# Designing a nanobody against a mycobacterial DUF732 protein

The target is a DUF732 domain-containing protein from Mycobacterium.

Target sequence: MGVYLSRDKTATSPGPQTVTISASSAAIAPADGADAQFLSLLDGYGIKDNGKAAIRQRFMELGHHTCFLLLPPRPQSLELTVNNILSAQDQDTAAGNRWPMRFTHDDAEHLAQSAITAYCPSAQK

Starting nanobody, numbered sequentially rather than by an antibody scheme: QVQLQESGGGLVQAGGSLRLSCAASGSISSDNIMGWYRQAPGKEREFVAAINFGGQTFYADSVKGRFTISRDNAKNTVYLQMNSLKPEDTAVYYCAVTSLGFGLKRYWGQGTQVTVSS

Co-folded model of the target and the binder:
Amino acid sequence: MGVYLSRDKTATSPGPQTVTISASSAAIAPADGADAQFLSLLDGYGIKDNGKAAIRQRFMELGHHTCFLLLPPRPQSLELTVNNILSAQDQDTAAGNRWPMRFTHDDAEHLAQSAITAYCPSAQK
Amino acid sequence: QVQLQESGGGLVQAGGSLRLSCAASGSISSDNIMGWYRQAPGKEREFVAAINFGGQTFYADSVKGRFTISRDNAKNTVYLQMNSLKPEDTAVYYCAVTSLGFGLKRYWGQGTQVTVSS
């Protein structure tokens, strides 16, 4: 399973359309239940949101962003994605939005790996 | 800095459609991620959809197949086509832009109200 790109099939109609001028990458939409799979993987690693929906949404957002960074048009390193997760926690803490646990580097790596598995498995290979 | 202007909200009957737009201006890198979030009264803000500069997308499970995110990179504008709307989609919809390389710093719009009547 990989990260999916909604292809632009029309530029002239309002309805369900995509208007883009950038090159598209290989477009495979994530499988149904990808969010549930991601959250289950995080739970297996002991990564806790303590039932707080805002934190759960933040973790999913970071998972999507991990895949965005690993995939075309300019794939970045896994280590960059891990460091961005740690920086996001610091940014949230500074803004008064403390996470229920302080991530170690391993925690951030597990979040990134879980995202690859659930949202963009093609990026691992 | 970065300013976001949403438009396109309104009142619509269940089963209907709306198209939201959000234009970003200011100091923003080209490698940005644009997205939509929503917040219903008394609930936490939740993710709806996101799209990167290259056109890759993610959707919340609750909107897959009904909502389509797209962007026009020349205008730094993101769109959300919302079809088959349900009363549960009623919320204030917020545009967001995320810049890379700084802890994924996120900028928010003011929000636009979407109300779906049954």
């Amino acid at each position: 399973m990989g990260v999916y790109l909604s292809r632009d099939k029309t530029a002239t109609s309002p309805g369900p359309q995509t208007v883009t001028i950038s090159a598209s990458s290989a477009a495979i939409a994530p499988a149904d239940g990808a969010d549930a799979q991601f959250l289950s993987l995080l739970d297996g690693y002991g990564i806790k949101d303590n039932g707080k929906a805002a934190i759960r949404q933040r973790f999913m957002e970071l998972g999507h962003h991990t895949c965005f960074l690993l995939l075309p048009p300019r794939p970045q390193s896994l280590e960059l994605t891990v460091n961005n997760i740690l920086s996001a926690q610091d940014q949230d803490t500074a803004a008064g939005n403390r996470w229920p646990m302080r991530f170690t580097h391993d925690d951030a790596e597990h979040l990134a790996q879980s995202a690859i598995t659930a949202y963009c498995p093609s990026a691992q290979k | 800095q970065v300013q976001l202007q949403e438009s396109g909200g309104g009142l619509v009957q269940a089963g209907g459609s709306l198209r939201l737009s959000c234009a970003a201006s200011g100091s923003i890198s080209s490698d940005n991620i644009m997205g939509w979030y929503r917040q219903a009264p008394g609930k936490e803000r939740e993710f709806v959809a996101a799209i990167n500069f290259g056109g890759q997308t993610f959707y919340a499970d609750s909107v897959k197949g009904r909502f389509t995110i797209s962007r026009d990179n020349a205008k730094n504008t993101v769109y959300l086509q919302m079809n088959s709307l349900k009363p549960e989609d009623t919320a204030v919809y917020y545009c967001a832009v995320t810049s890379l390389g700084f802890g994924l710093k996120r900028y928010w719009g003011q929000g636009t109200q979407v109300t779906v009547s049954s």

All structures and binding effects here are computed, and none has been tested experimentally.

## Candidate 1

Q: What follows from changing the binder's S to D at position 30 in CDR1, with N to Y at 52 and F to Y at 58 in CDR2?

A: The candidate ranks worse than the start, with no reliable pose. Originally, binder N52 rests on target F68, and binder F58 sits among target P30, H64, C67, F68 and Y119. Larger side chains may crowd this patch, but no change is isolated.

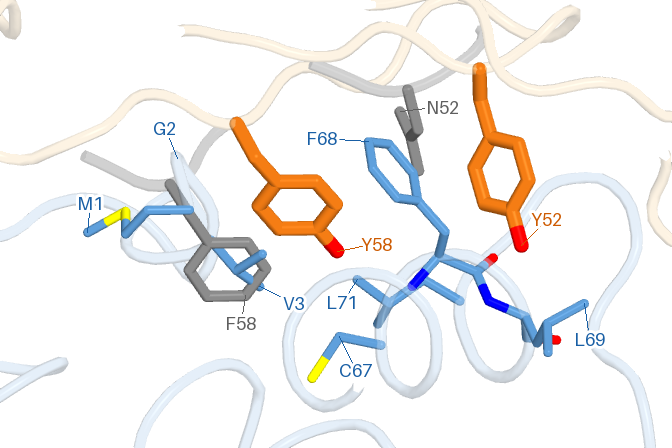
Binder changes F to Y at 58 and N to Y at 52 near target C67, F68 and L71, with old side chains gray, new ones orange and target residues blue. Each close-up shows one of several predicted models, with close polar atoms joined by dashes; the discussion ignores those that don't recur across predictions.

## Candidate 2

Q: What about F to G at position 58, with L to I at 104 in CDR3?

A: This ranks far worse than the start and cannot be placed confidently. Glycine removes the ring from its largely nonpolar patch, while isoleucine reshapes a side chain lying against target H65 and N84. Either could be responsible.

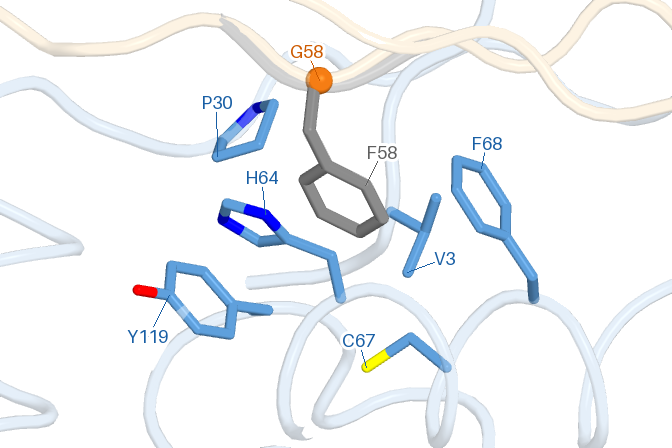
F to G at 58, overlaid on the earlier pose, with target P30, H64, F68 and Y119.

## Candidate 3

Q: How do D to S at position 31 in CDR1, G to Q at 54 in CDR2 and F to D at 102 in CDR3 fare?

A: Together they are predicted to be highly damaging, leaving the pose uncertain. Serine cannot keep binder D31's salt bridge to target R74, and glutamine adds bulk where binder G54 skims target S22 and P73. Binder F102 has no steady contact to lose.

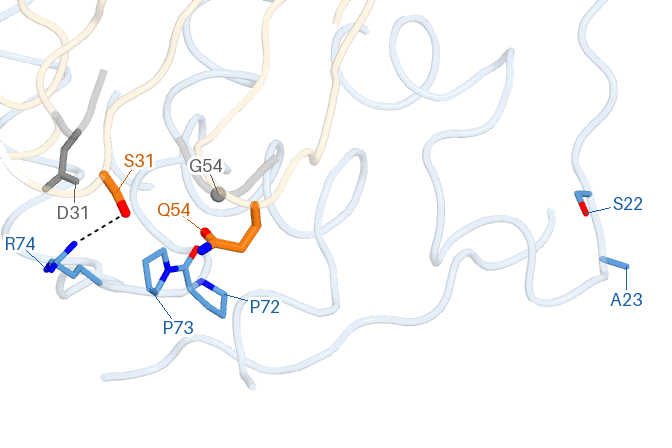
G to Q at 54 and D to S at 31, with target S22, P73 and R74.

## Candidate 4

Q: Suppose we change G to H at position 55 in CDR2, and F to W at both 58 and 102?

A: The result ranks far worse than the start, without a dependable pose. All three side chains grow. Binder G55 grazes target S22 and binder F58 is already well surrounded, so crowding at either is plausible.

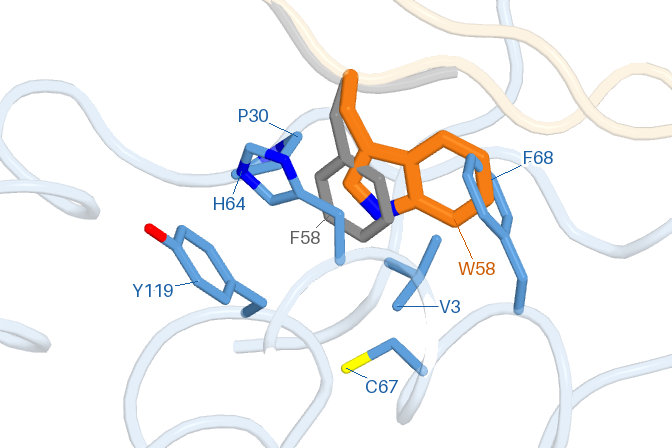
F to W at 58, overlaid on the earlier pose, with target P30, H64, F68 and Y119.

## Candidate 5

Q: What happens with I to T at position 33 in CDR1 and K to I at 105 in CDR3?

A: The pair is predicted to be severely damaging, and no convincing pose emerges. Binder I33 lies against target H65 and F68, whose rings may suit polar threonine less. Binder K105 makes no lasting contact, though its replacement could also matter.

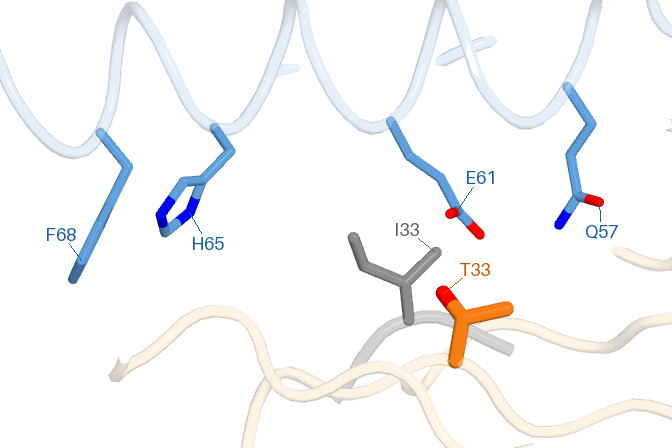
I to T at 33, with target H65 and F68.

## Candidate 6

Q: What does F to Y at position 102 do alone?

A: It is predicted to be tolerated, ranking about level with the start, which stays the best design so far. Neither ring holds a steady target contact. The pose shifts, and binder K64 loses its hydrogen bond to target A31's backbone at little apparent cost.

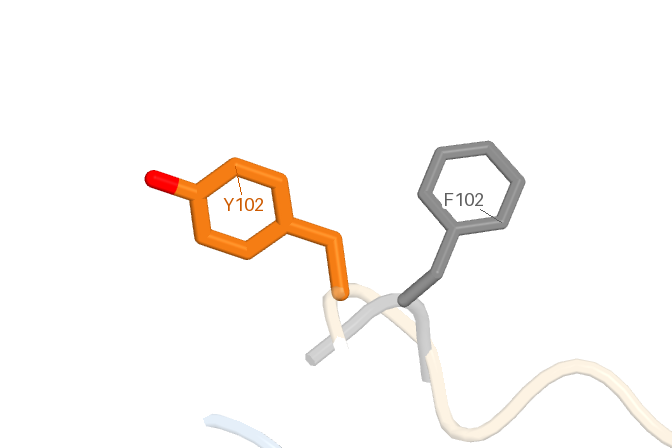
F to Y at 102, with the old binder overlaid on the new pose and no target residue near enough to draw.

## Candidate 7

Q: And G to K at position 54 alone?

A: This ranks far worse and yields no trustworthy pose. Binder G54 brushes target S22, S24, S25 and P73. Since glutamine here also accompanies a large drop, the site probably needs glycine's small size or backbone freedom.

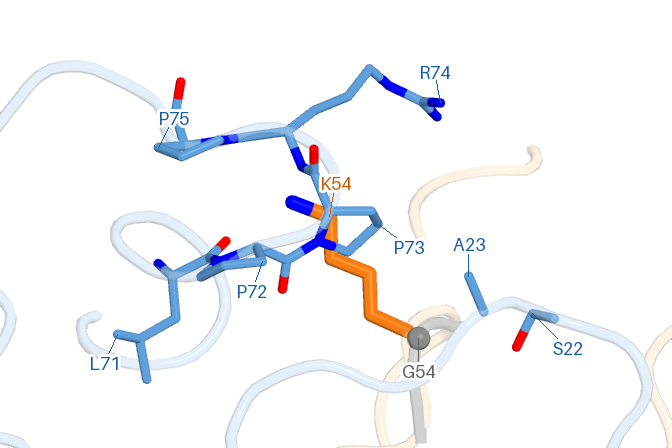
G to K at 54, overlaid on the earlier pose, with target S22, P73 and R74.

## Candidate 8

Q: How does L to F at position 104 compare?

A: It ranks better and becomes the best design so far. Phenylalanine keeps leucine's contacts with target H65 and N84 and adds target L62 and L69, suggesting that the broader ring fills nonpolar space. As the pose shifts, binder L100 also reaches target F68.

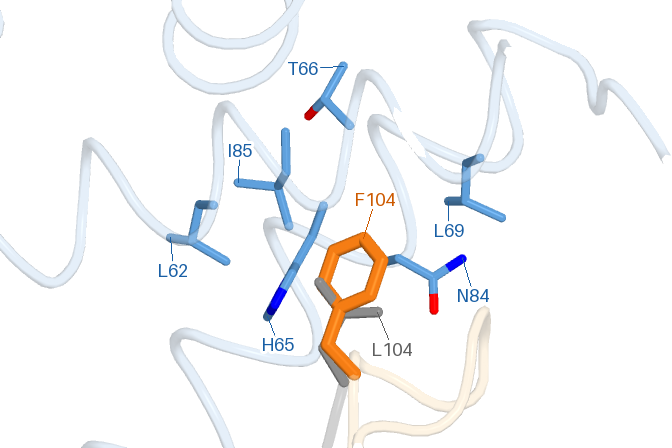
L to F at 104, with target L62, H65, L69 and N84.

## Candidate 9

Q: With F104 carried forward, what comes of L to V at position 100 and R to Q at 106, both in CDR3?

A: They are predicted to be damaging. The shorter valine keeps target L69 but loses F68. Glutamine escapes the like charge of target R58, yet trades a salt bridge with target E61 for a hydrogen bond. Either loss may contribute, as may the shifted pose.

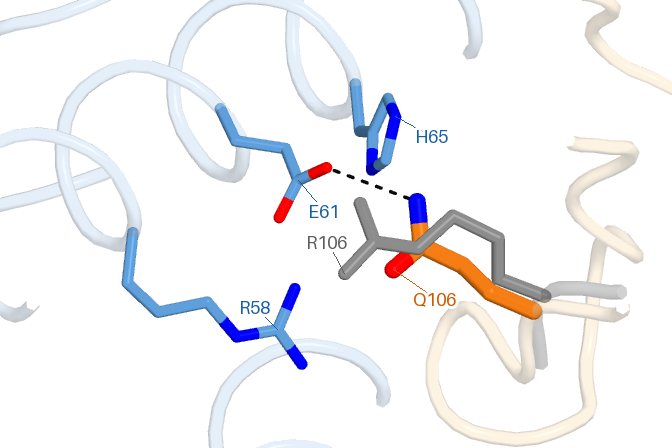
R to Q at 106, with target R58, E61 and H65.

## Candidate 10

Q: What about S to I at position 30, T to A at 57 in CDR2 and G to L at 101 in CDR3?

A: The combination is predicted to be advantageous, and all three changes carry forward. The old residues only graze the target. Now binder I30 packs against target P73 and R74, binder A57 against target A23, and binder L101 against target Q76. Binder framework residue I69 also gains a backbone hydrogen bond with target A23. Closer packing may explain the shared gain.

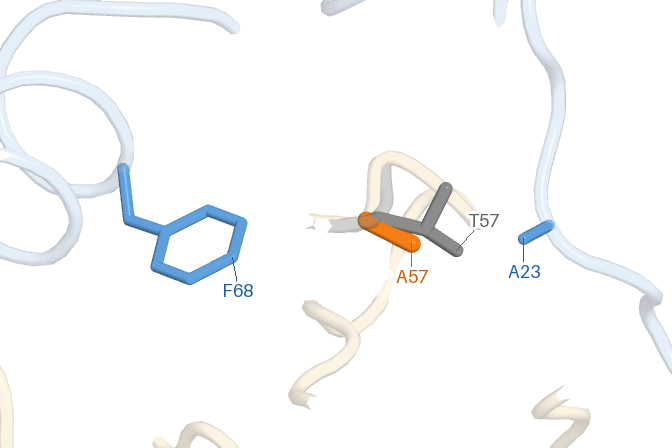
T to A at 57, with the old binder overlaid on the new pose, beside target A23 and F68.

## Candidate 11

Q: How do F to L at position 53 in CDR2, L to H at 101 and G to R at 103 in CDR3 perform?

A: They rank worse than candidate 10. Binder position 53 loses a faint contact with target P73, while 101 still meets target Q76. Arginine keeps glycine's backbone hydrogen bonds to target N84 and Q91 and adds packing on S87. These contacts do not clearly explain the drop.

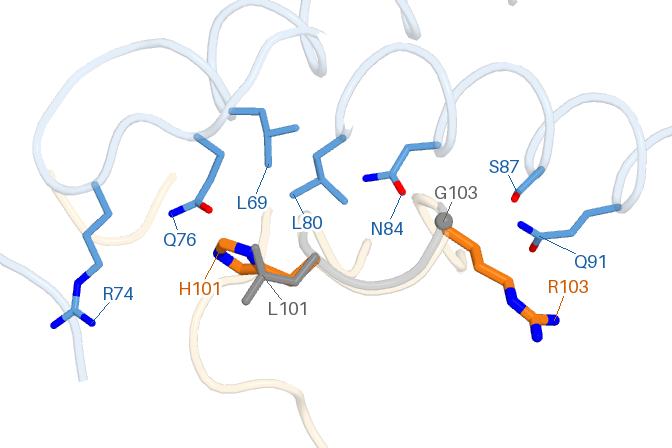
G to R at 103 and L to H at 101, with target Q76, N84, S87 and Q91.

## Candidate 12

Q: What follows from I to V at position 33 and Q to I at 56 in CDR2?

A: The pair ranks better and joins the best design so far. Position 33, by now resting only on target F68, regains H65 as valine. At 56, isoleucine keeps target I28 and L71 and exchanges A27 for F68 and P72. These greasy neighbors plausibly prefer hydrocarbon to an amide, though neither change is tested alone.

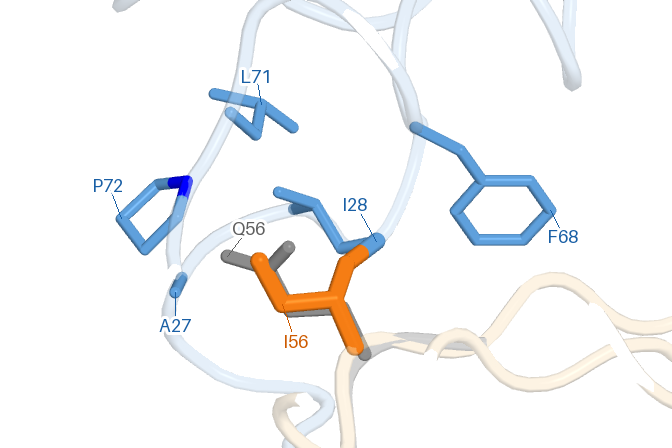
Q to I at 56, with target I28, F68, L71 and P72.

## Candidate 13

Q: What does T to G at position 98 in CDR3 do?

A: It is predicted to be damaging relative to candidate 12. Threonine leans on target H65, whereas glycine makes no steady contact. Binder F104 also loses target L69, so threonine may help support the loop.

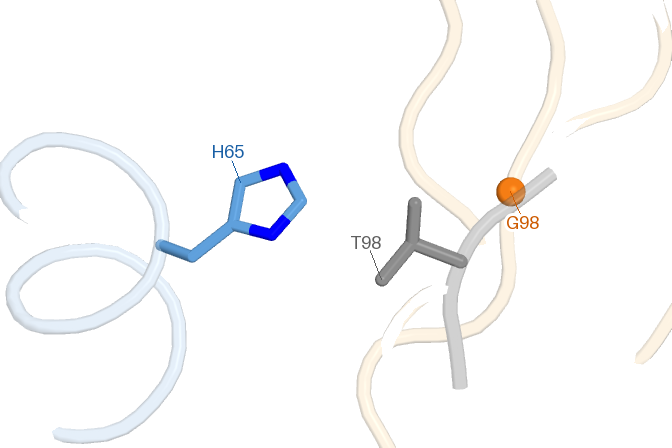
T to G at 98, with target H65.

## Candidate 14

Q: Suppose we change F to W at position 53, and F to L at both 58 and 102?

A: The set is predicted to be tolerated, ranking about the same as candidate 12, which is kept. Binder W53 loses target P73, and binder L102 has no steady partner. Binder L58 retains target P30 and H64 and gains I28, but gives up C67, F68 and Y119 in a shifted pose. A ring at 58 therefore seems dispensable, at least in this combination.

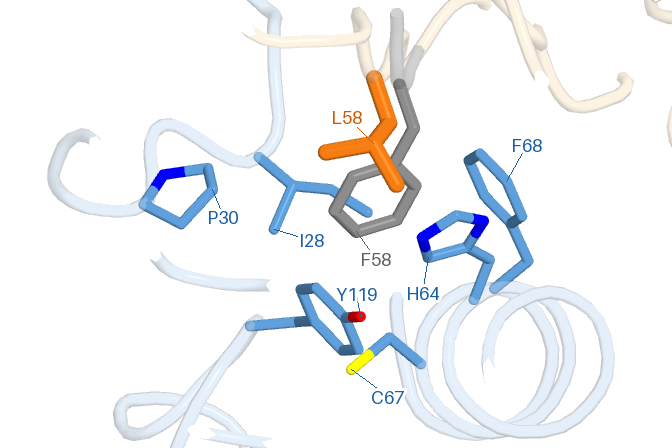
F to L at 58, with target I28, P30, H64 and F68.

## Candidate 15

Q: What comes of G to R at position 55, A to M at 57 and F to T at 104?

A: This ranks far worse than candidate 12. Threonine abandons the ring's contacts with target L62, H65, L69 and N84, merely brushing Q91. Methionine loses target A23, and arginine finds no steady partner where glycine skims target I21 to S24. The pose moves, and lost CDR3 packing and CDR2 crowding are both possible causes.

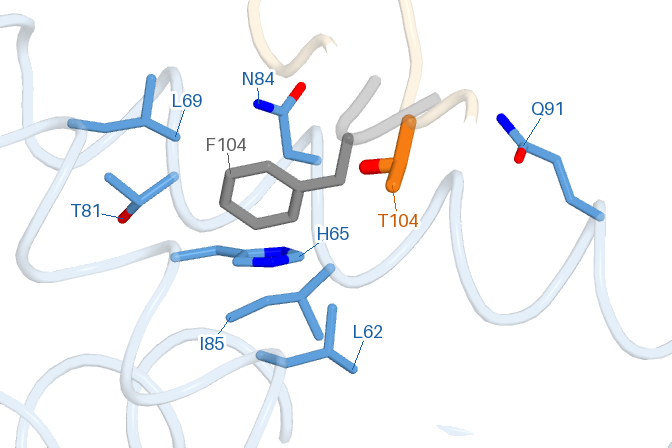
F to T at 104, with target L62, H65, L69, N84 and Q91.

## What the target wants

Candidate 12 is the best overall, ranking far better than the start with a confidently modeled interface. It carries I30, V33, I56, A57, L101 and F104.

Final sequence: QVQLQESGGGLVQAGGSLRLSCAASGSISIDNVMGWYRQAPGKEREFVAAINFGGIAFYADSVKGRFTISRDNAKNTVYLQMNSLKPEDTAVYYCAVTSLLFGFKRYWGQGTQVTVSS

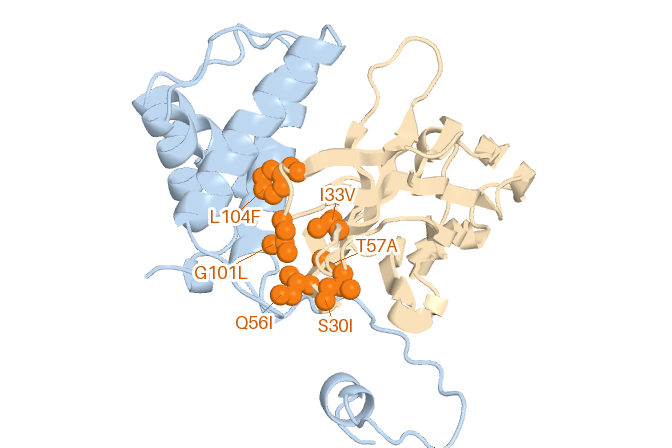
The final complex, with the target pale blue, the binder pale orange and side chains that differ from the start as orange spheres.

The predictions favor nonpolar coverage of the target helix around H64, H65, F68 and L69, supplied by binder V33, I56, F58 and L100. Single changes support phenylalanine over leucine at binder position 104, and threonine over glycine at 98.

Around this core, the favored design pairs binder D31 with target R74, and binder Y37 and R106 with target E61. Binder G103's backbone hydrogen-bonds to target N84 and Q91, while the framework backbone at 69 and 71 pairs with target A23 and I21. Binder position 102 appears to contribute little through its side chain.

The predictions argue against a long side chain at binder position 54. With less certainty, because the changes come in groups, they also discourage bulk at 55 and 57, polar residues at 33 and 104, and glycine, tyrosine or tryptophan at 58.